Side-chain preferences of a nanobody against a YtkA-like domain

The surface covered by this nanobody is a stretch of strands and an adjoining loop on a YtkA-like domain-containing protein from Campylobacterales. The strands mix charged, polar and hydrophobic side chains, while the loop contains alanine, methionine, proline and histidine. All structures and changes in binding described here are computed, and none is measured.

Target sequence: MKTLAKLLFVALLGAGTLHAAAFEKVANSNATHVTLTAEKPLTTGSNTIMLVIGDEKLSDAQVSIKVFMPAMPGMAHMEEMSEAKNLGGGKYETEVNFSMPGTWQMQILITPKEGKAIRVKTSFNI

Starting nanobody: QVQLVETGGGLVQPGGSLRLSCTASGFLFDFASATWYRQAPGKQRELVAVIESDGSPTNYTDSVRGRFTISRDNTKNMVYLQMNSLKPEDTAVYYCNVGGSSSWGQGTQVTVSS

Predicted structure:
């Protein structure tokens, strides 16, 4: 039951058949849940990522994204920042660039019109 | 657009100290990581230190660990590098960077010579 509901939840990108999103991840900070999806598997270079935030208090917020790799000896610090476009209804869209393969960290800063900004953290492999 | 201004360089004897400052203007300083790099003549630019937006240092290159301290003041949009026990091999132009920006300042020259 819950597994089937999850599959239906991620099938946002169907083209004549129901498909799971090529990428999906849920990131949490306390009661705040952010669902990240993409139409294509995440790769090096530019990626379009959809963010869905279910909390009604966060449906009209400023959403900022940064991605970075943990520091490695002899490597430049790799960080990319972007602003998400507010699509309404708690949906946001951003372009995120991953300059190399590996494990990337992501921080999502959600700044509502009223109240305290919320920071949500996640990670994934590219 | 991000603008970066580095200051505080100079000529100093081995064993001396300098404090570098970086003023950043632009968006989202409080959300971005900040980084010091250095470039010696004829060498590639190298990472020196990284500090997260919350003020936690997250990396130092091995040759400066224990001698240099990165810090930041988010209320002033400032990043600092305290450089102690300076050695001739620390001679370089020092650059700051914020958020992985492709924009660079002019840098500040540090020369360690007897």
């Amino acid at each position: 039951m819950k597994t089937l509901a999850k599959l239906l939840f991620v099938a946002l990108l169907g083209a004549g058949t129901l498909h799971a999103a090529a990428f999906e991840k849920v990131a949490n900070s306390n009661a705040t849940h952010v669902t990240l999806t993409a139409e294509k598997p995440l790769t090096t270079g530019s990626n379009t990522i959809m963010l869905v935030i279910g909390d009604e208090k966060l449906s009209d917020a400023q959403v900022s994204i940064k991605v970075f790799m943990p520091a490695m000896p002899g490597m430049a610090h790799m960080e990319e920042m972007s602003e998400a476009k507010n699509l309404g209804g708690g949906k946001y869209e951003t372009e995120v660039n991953f300059s190399m393969p590996g494990t990337w960290q992501m921080q999502i800063l959600i700044t509502p019109k009223e109240g305290k900004a919320i920071r949500v953290k996640t990670s994934f492999n590219i | 657009q991000v603008q970066l201004v580095e200051t505080g360089g100079g000529l100093v004897q081995p064993g001396g100290s300098l404090r570098l400052s970086c003023t950043a203007s632009g968006f989202l300083f409080d959300f971005a990581s900040a980084t010091w790099y250095r470039q010696a003549p004829g060498k590639q630019r190298e990472l020196v230190a990284v500090i997260e937006s919350d003020g936690s240092p997250t990396n130092y290159t091995d040759s400066v660990r224990g001698r240099f301290t990165i810090s930041r003041d988010n209320t002033k949009n400032m990043v600092y590098l305290q450089m102690n026990s300076l050695k001739p091999e620390d001679t370089a132009v020092y650059y700051c960077n914020v958020g992985g920006s492709s924009s660079w300042g002019q840098g500040t020259q540090v020369t360690v010579s007897s």

Residues are numbered sequentially along each chain, not by an antibody scheme. Every edit is made in the nanobody and compared with the running best, initially the starting design.

1. The first edit is N to Y at position 59, in CDR2, where the asparagine rests against A71 of the target loop. It is predicted to strengthen binding, and Y59 enters the running best. The tyrosine keeps A71 and reaches target M72 and P73, probably because its broad ring suits this nonpolar stretch. Elsewhere, nanobody F27 meets target E83, and T35 replaces S33 against target H77.

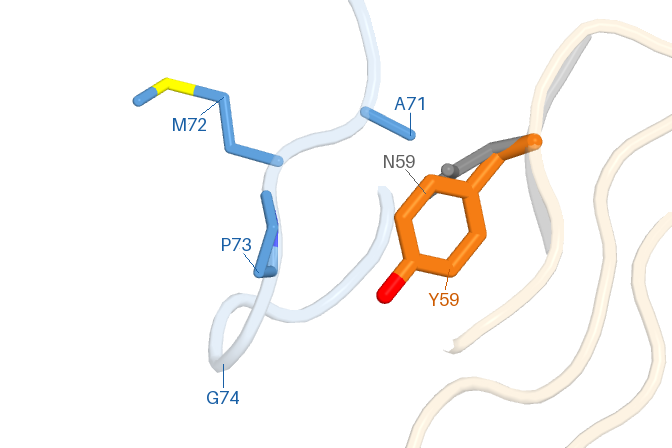
N to Y at position 59 beside target A71, M72 and P73, with the old side chain gray, the new one orange and target residues blue. These views use one predicted model apiece and draw its polar contacts as dashes; the text follows the consensus of the predictions, so the two can differ.

2. In CDR1, F31 lies against target S64, I65, K66, M81, Q107, L109 and R119, and its backbone hydrogen-bonds to K66. The edit F to Q at position 31 is predicted to weaken binding greatly. Glutamine keeps the backbone bond and adds a hydrogen bond to S64, but loses I65, Q107 and R119. A polar bond seems a poor exchange for the ring's wide coverage.

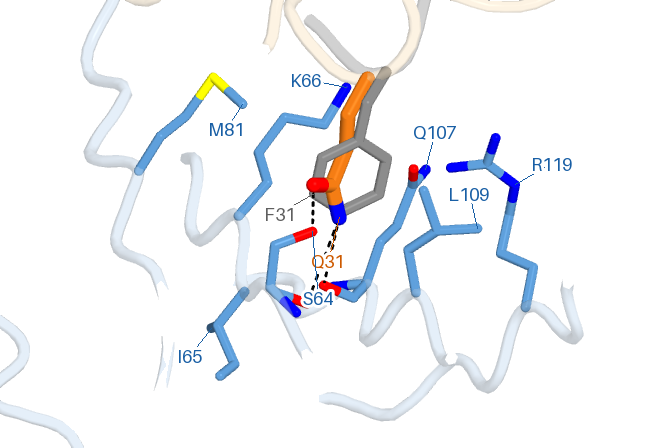
F to Q at position 31, with target S64, K66, M81 and L109.

3. The edit E to I at position 52 replaces a CDR2 glutamate that forms a salt bridge with target K66 and sits near the like-charged target E79. Binding is predicted to weaken sharply. The variant has no reliable modelled placement, so its contacts are unknown, but isoleucine cannot supply the charge that pairs with the lysine.

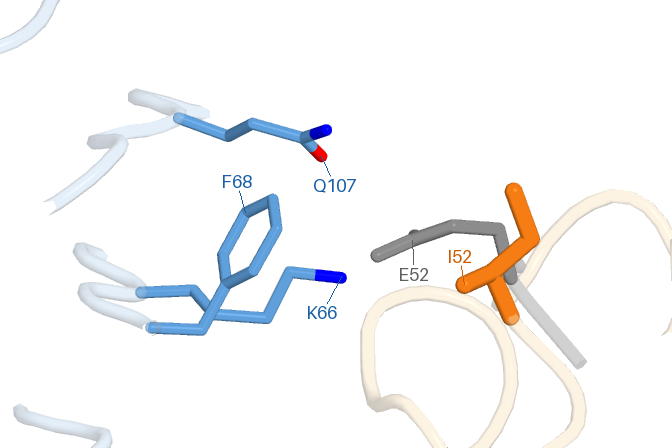
E to I at position 52, with target K66, F68 and Q107.

4. With F to T at position 31, a small branched side chain replaces the ring that spans the strands from target S64 to R119. A large weakening of binding is predicted. Threonine hydrogen-bonds to S64 and still touches K66 and M81, yet gives up I65, Q107, L109 and R119. It is probably too short and polar to cover this patch.

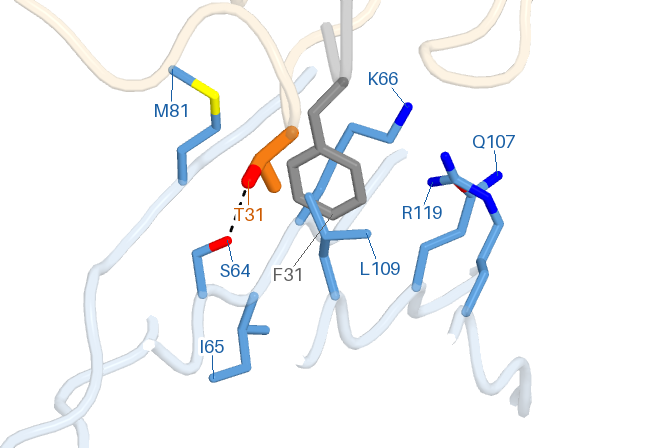
F to T at position 31, with target S64, K66, M81 and L109.

5. T35, in CDR1, leans on target H77. The edit T to S at position 35 is predicted to leave binding essentially unchanged, and the running best keeps threonine. Serine makes no persistent contact, while nanobody S33 gains a hydrogen bond to H77. The threonine contact may be minor, or the new bond may offset its loss.

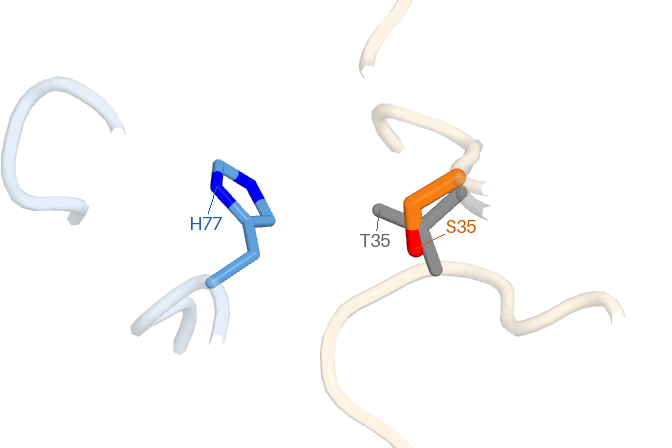
T to S at position 35, beside target H77.

6. The next edit is S to R at position 33, where the CDR1 serine hydrogen-bonds to target E79 through both side chain and backbone. This is predicted to weaken binding severely. Arginine keeps the backbone bond, touches target F68 and E79, and hydrogen-bonds to the M69 backbone, but forms no salt bridge. Nanobody T35 and Y37 lose their hold on the target loop, which suggests that the long side chain disturbs the fit.

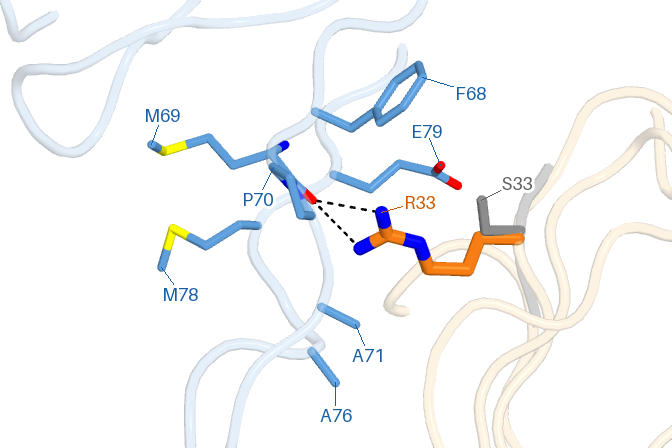
S to R at position 33, with target F68, M69 and E79.

7. The edit S to K at position 33 puts an amine in place of the hydroxyl bonded to target E79. Binding is predicted to weaken greatly, and no dependable arrangement of the complex emerges. Despite the nearby acid, lysine may be too long for the site or be repelled by target K66.

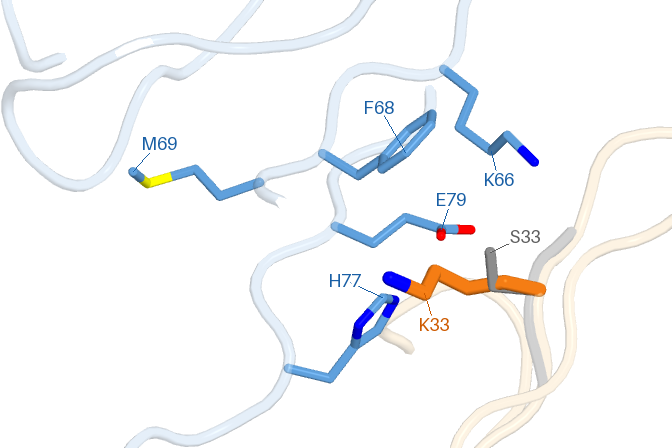
S to K at position 33, laid onto the earlier design's pose, with target K66, H77 and E79.

8. F to Y at position 31 adds a hydroxyl to the ring lying among target K66, M81, L109 and their neighbours. The edit is predicted to weaken binding substantially. Only the L109 contact and the backbone bond to K66 remain. The site appears to lack room or a partner for the hydroxyl, so aromatic character alone is insufficient.

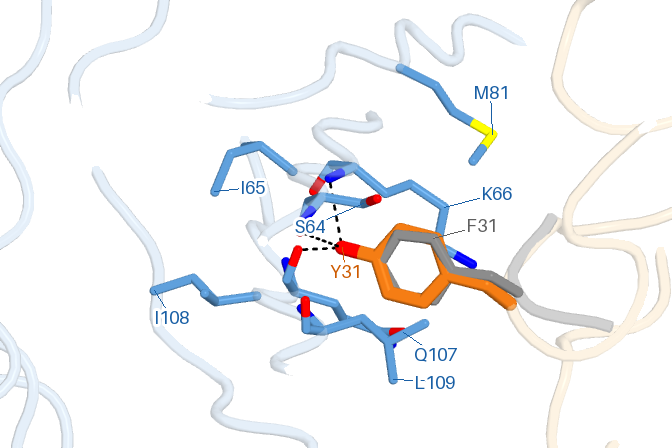
F to Y at position 31, with target K66, M81 and L109.

9. Y59 covers target A71, M72 and P73. For Y to M at position 59, predicted binding is about the same, and tyrosine stays. Methionine loses M72 but retains A71 and P73, implying that a long nonpolar side chain can serve here as well as a ring.

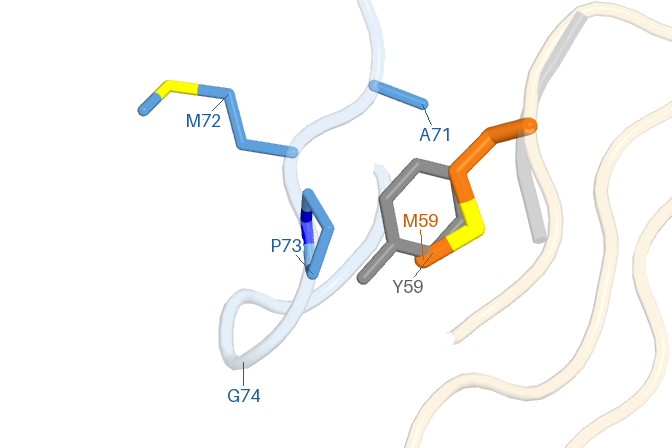
Y to M at position 59, with target A71, M72 and P73.

10. The edit F to R at position 31 introduces a positive charge where the ring contacts target M81, L109, K66 and R119, among others. It is predicted to weaken binding markedly, and the model cannot place the nanobody with confidence. Arginine plausibly suits neither the hydrophobic residues nor the basic ones beside them.

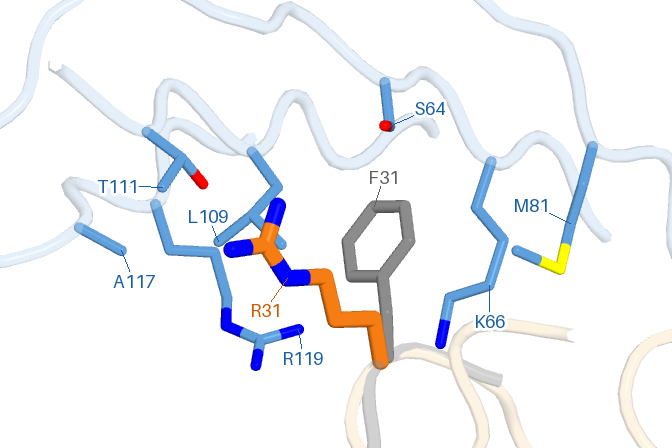
F to R at position 31, laid onto the earlier design's pose, with target K66, M81, L109 and R119.

11. With S to E at position 33, an acid replaces the serine bonded to target E79. A large weakening of binding is predicted, with no trustworthy geometry for the complex. Repulsion from E79 is possible, although the similar outcomes of arginine and lysine suggest that long charged side chains of either sign fit badly.

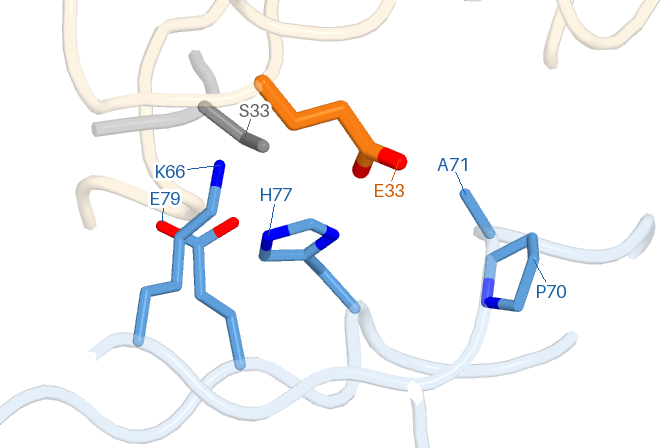
S to E at position 33, with target K66, H77 and E79.

12. E to Y at position 52 substitutes a ring for the glutamate paired with target K66. The edit is predicted to weaken binding greatly. Tyrosine settles against target F68, but the salt bridge disappears, as do the contacts of nanobody F27 with E83 and L28 with M81. Together with the isoleucine result, this suggests that the charge pair is worth more than hydrophobic bulk.

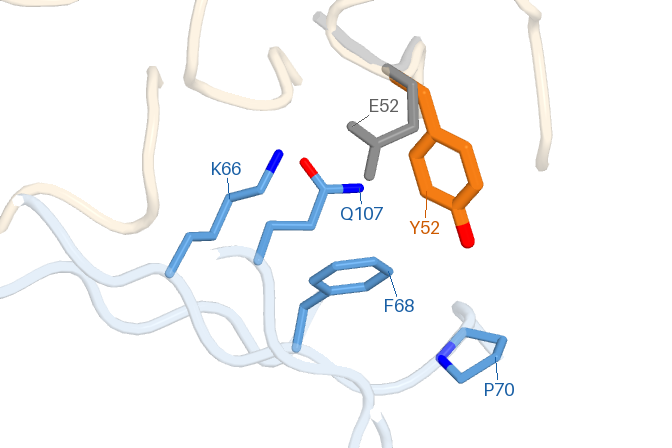
E to Y at position 52, with target K66, F68 and Q107.

13. The edit Y to S at position 59 shortens the side chain lying along target A71, M72 and P73. Binding is predicted to weaken. Serine only grazes A71, consistent with this position needing enough reach and nonpolar surface to meet P73, as tyrosine and methionine do.

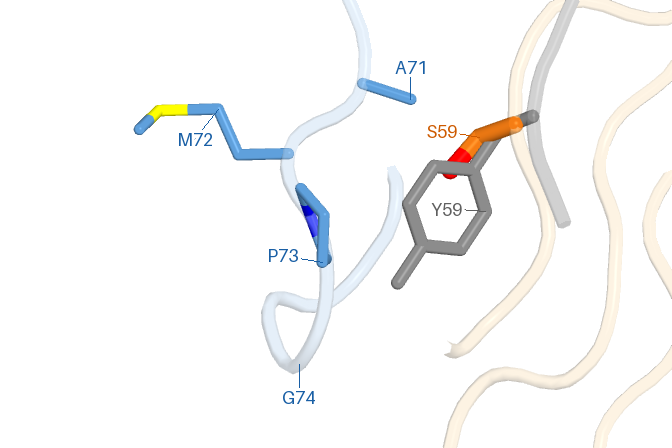
Y to S at position 59, with target A71, M72 and P73.

14. A32, in CDR1, touches target M81. Changing A to W at position 32 is predicted to weaken binding by a wide margin. Tryptophan contacts both M81 and E79, and nanobody G99 gains a backbone hydrogen bond with E79, while F27 leaves E83. These contacts do not explain the result, though the bulky ring may strain CDR1.

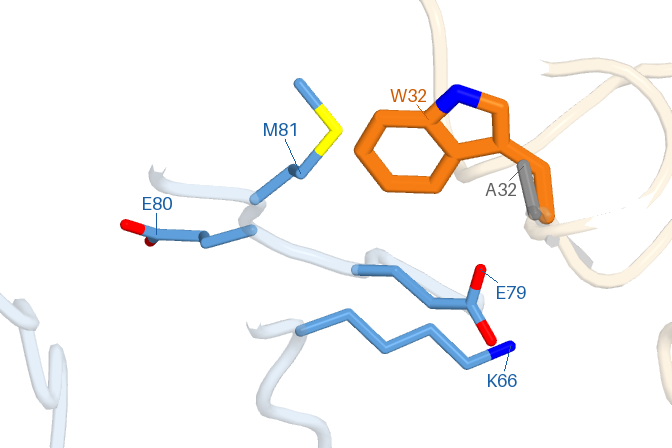
A to W at position 32, with target E79 and M81.

15. The edit D to E at position 30 lengthens a CDR1 acid that only brushes target R119. No appreciable change in binding is predicted, and aspartate is retained. Glutamate engages R119 just as faintly, so this position probably sits at the margin of the interface.

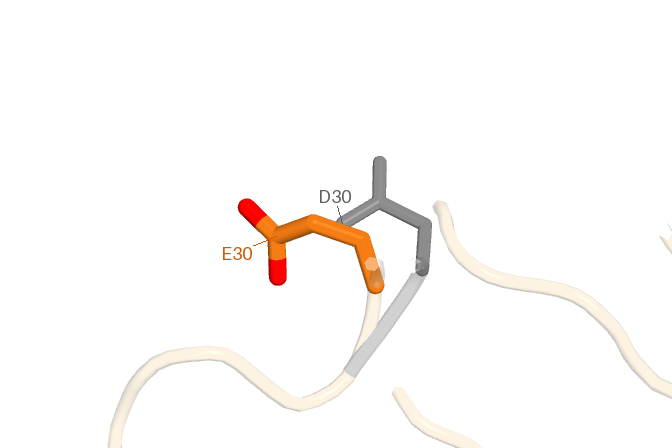
D to E at position 30, with no target residue close enough to be drawn.

16. F to L at position 31 puts an aliphatic side chain in place of the ring that extends from target S64 to Q107 and R119. This is predicted to weaken binding, though less than the other replacements here. Leucine keeps S64, I65, K66, M81 and L109 but falls short of Q107 and R119. Its hydrophobicity seems to recover part of the ring's contribution.

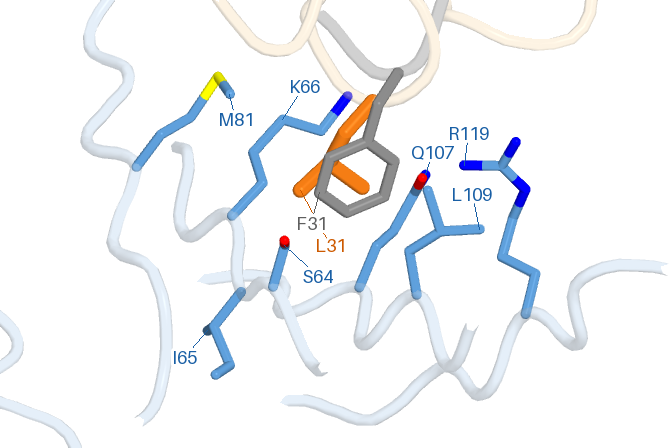
F to L at position 31, with target I65, M81, Q107, L109 and R119.

17. The edit S to V at position 33 exchanges the hydroxyl bonded to target E79 for a small nonpolar branch. Binding is predicted to weaken considerably. Valine touches target H77 and E79 and keeps the backbone bond, but these modest contacts apparently fail to repay the lost side-chain hydrogen bond.

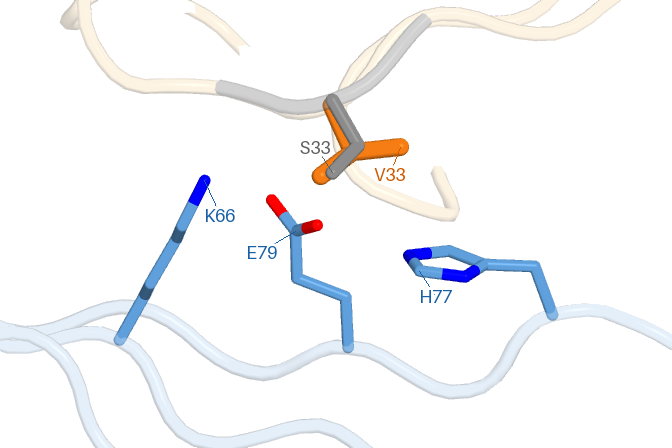
S to V at position 33, with target K66, H77 and E79.

18. With S to I at position 33, a longer nonpolar branch replaces the same partner of target E79. The edit is predicted to strengthen binding, and I33 joins Y59 in the running best. Isoleucine keeps the backbone bond and touches H77 and E79, but also reaches target K66 and F68. Nanobody E52 gains a hydrogen bond to target Q107 and is no longer close to E79, although that separation also occurs with valine. The extra carbon probably fills space that valine leaves empty, without the length or charge of arginine, lysine or glutamate.

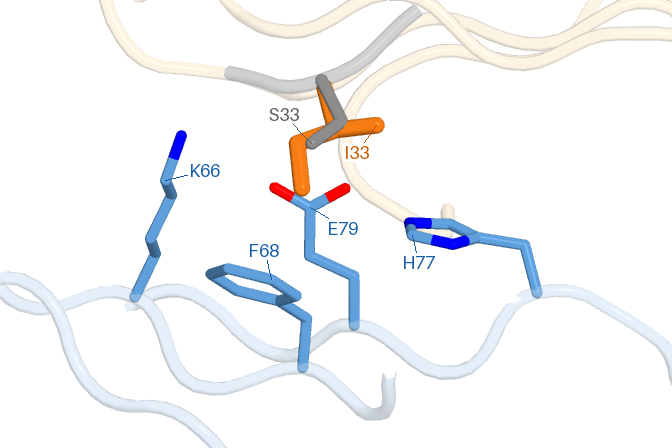
S to I at position 33, with target K66, F68, H77 and E79.

19. The edit A to G at position 32 removes the methyl group resting on target M81. It is predicted to weaken binding greatly, and the nanobody's position becomes uncertain. Glycine may both forfeit that contact and loosen the backbone between F31 and I33.

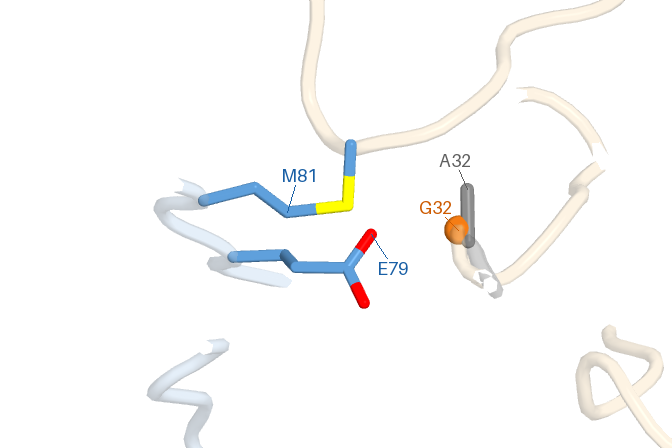
A to G at position 32, with target E79 and M81.

The overall best design carries two edits, N to Y at position 59 and S to I at position 33. It is predicted to bind far more strongly than the starting nanobody, with moderate confidence in the modelled interface.

Final nanobody: QVQLVETGGGLVQPGGSLRLSCTASGFLFDFAIATWYRQAPGKQRELVAVIESDGSPTYYTDSVRGRFTISRDNTKNMVYLQMNSLKPEDTAVYYCNVGGSSSWGQGTQVTVSS

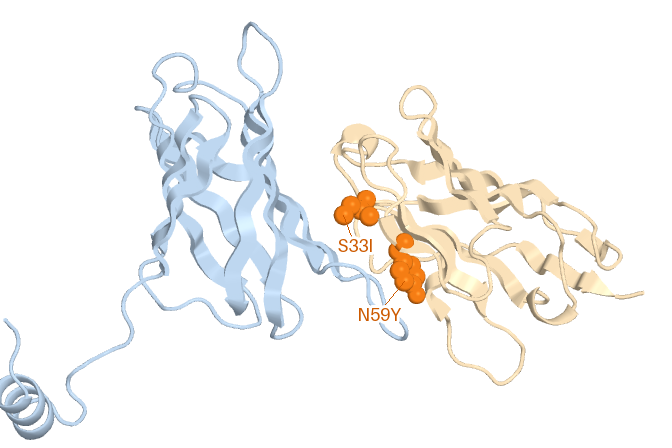
The whole final complex, with the target pale blue, the nanobody pale orange and the side chains that differ from the start as orange spheres.

Against this target, the predictions favor a closely fitted CDR1. Position 31 prefers phenylalanine across the patch around target M81 and L109, position 32 a small alanine against M81, and position 33 an isoleucine among K66, F68, H77 and E79. In CDR2, they favor glutamate at 52 to pair with target K66, and a large, mostly nonpolar side chain such as tyrosine or methionine at 59 against A71 and P73. Nanobody L28, Y37 and S53 also contact the target but are untested, while positions 30 and 35 tolerate conservative edits. The choices predicted to cost binding are polar, charged or smaller side chains at 31, glycine or tryptophan at 32, long charged side chains or valine at 33, hydrophobic replacements for the acid at 52, and a short polar residue at 59.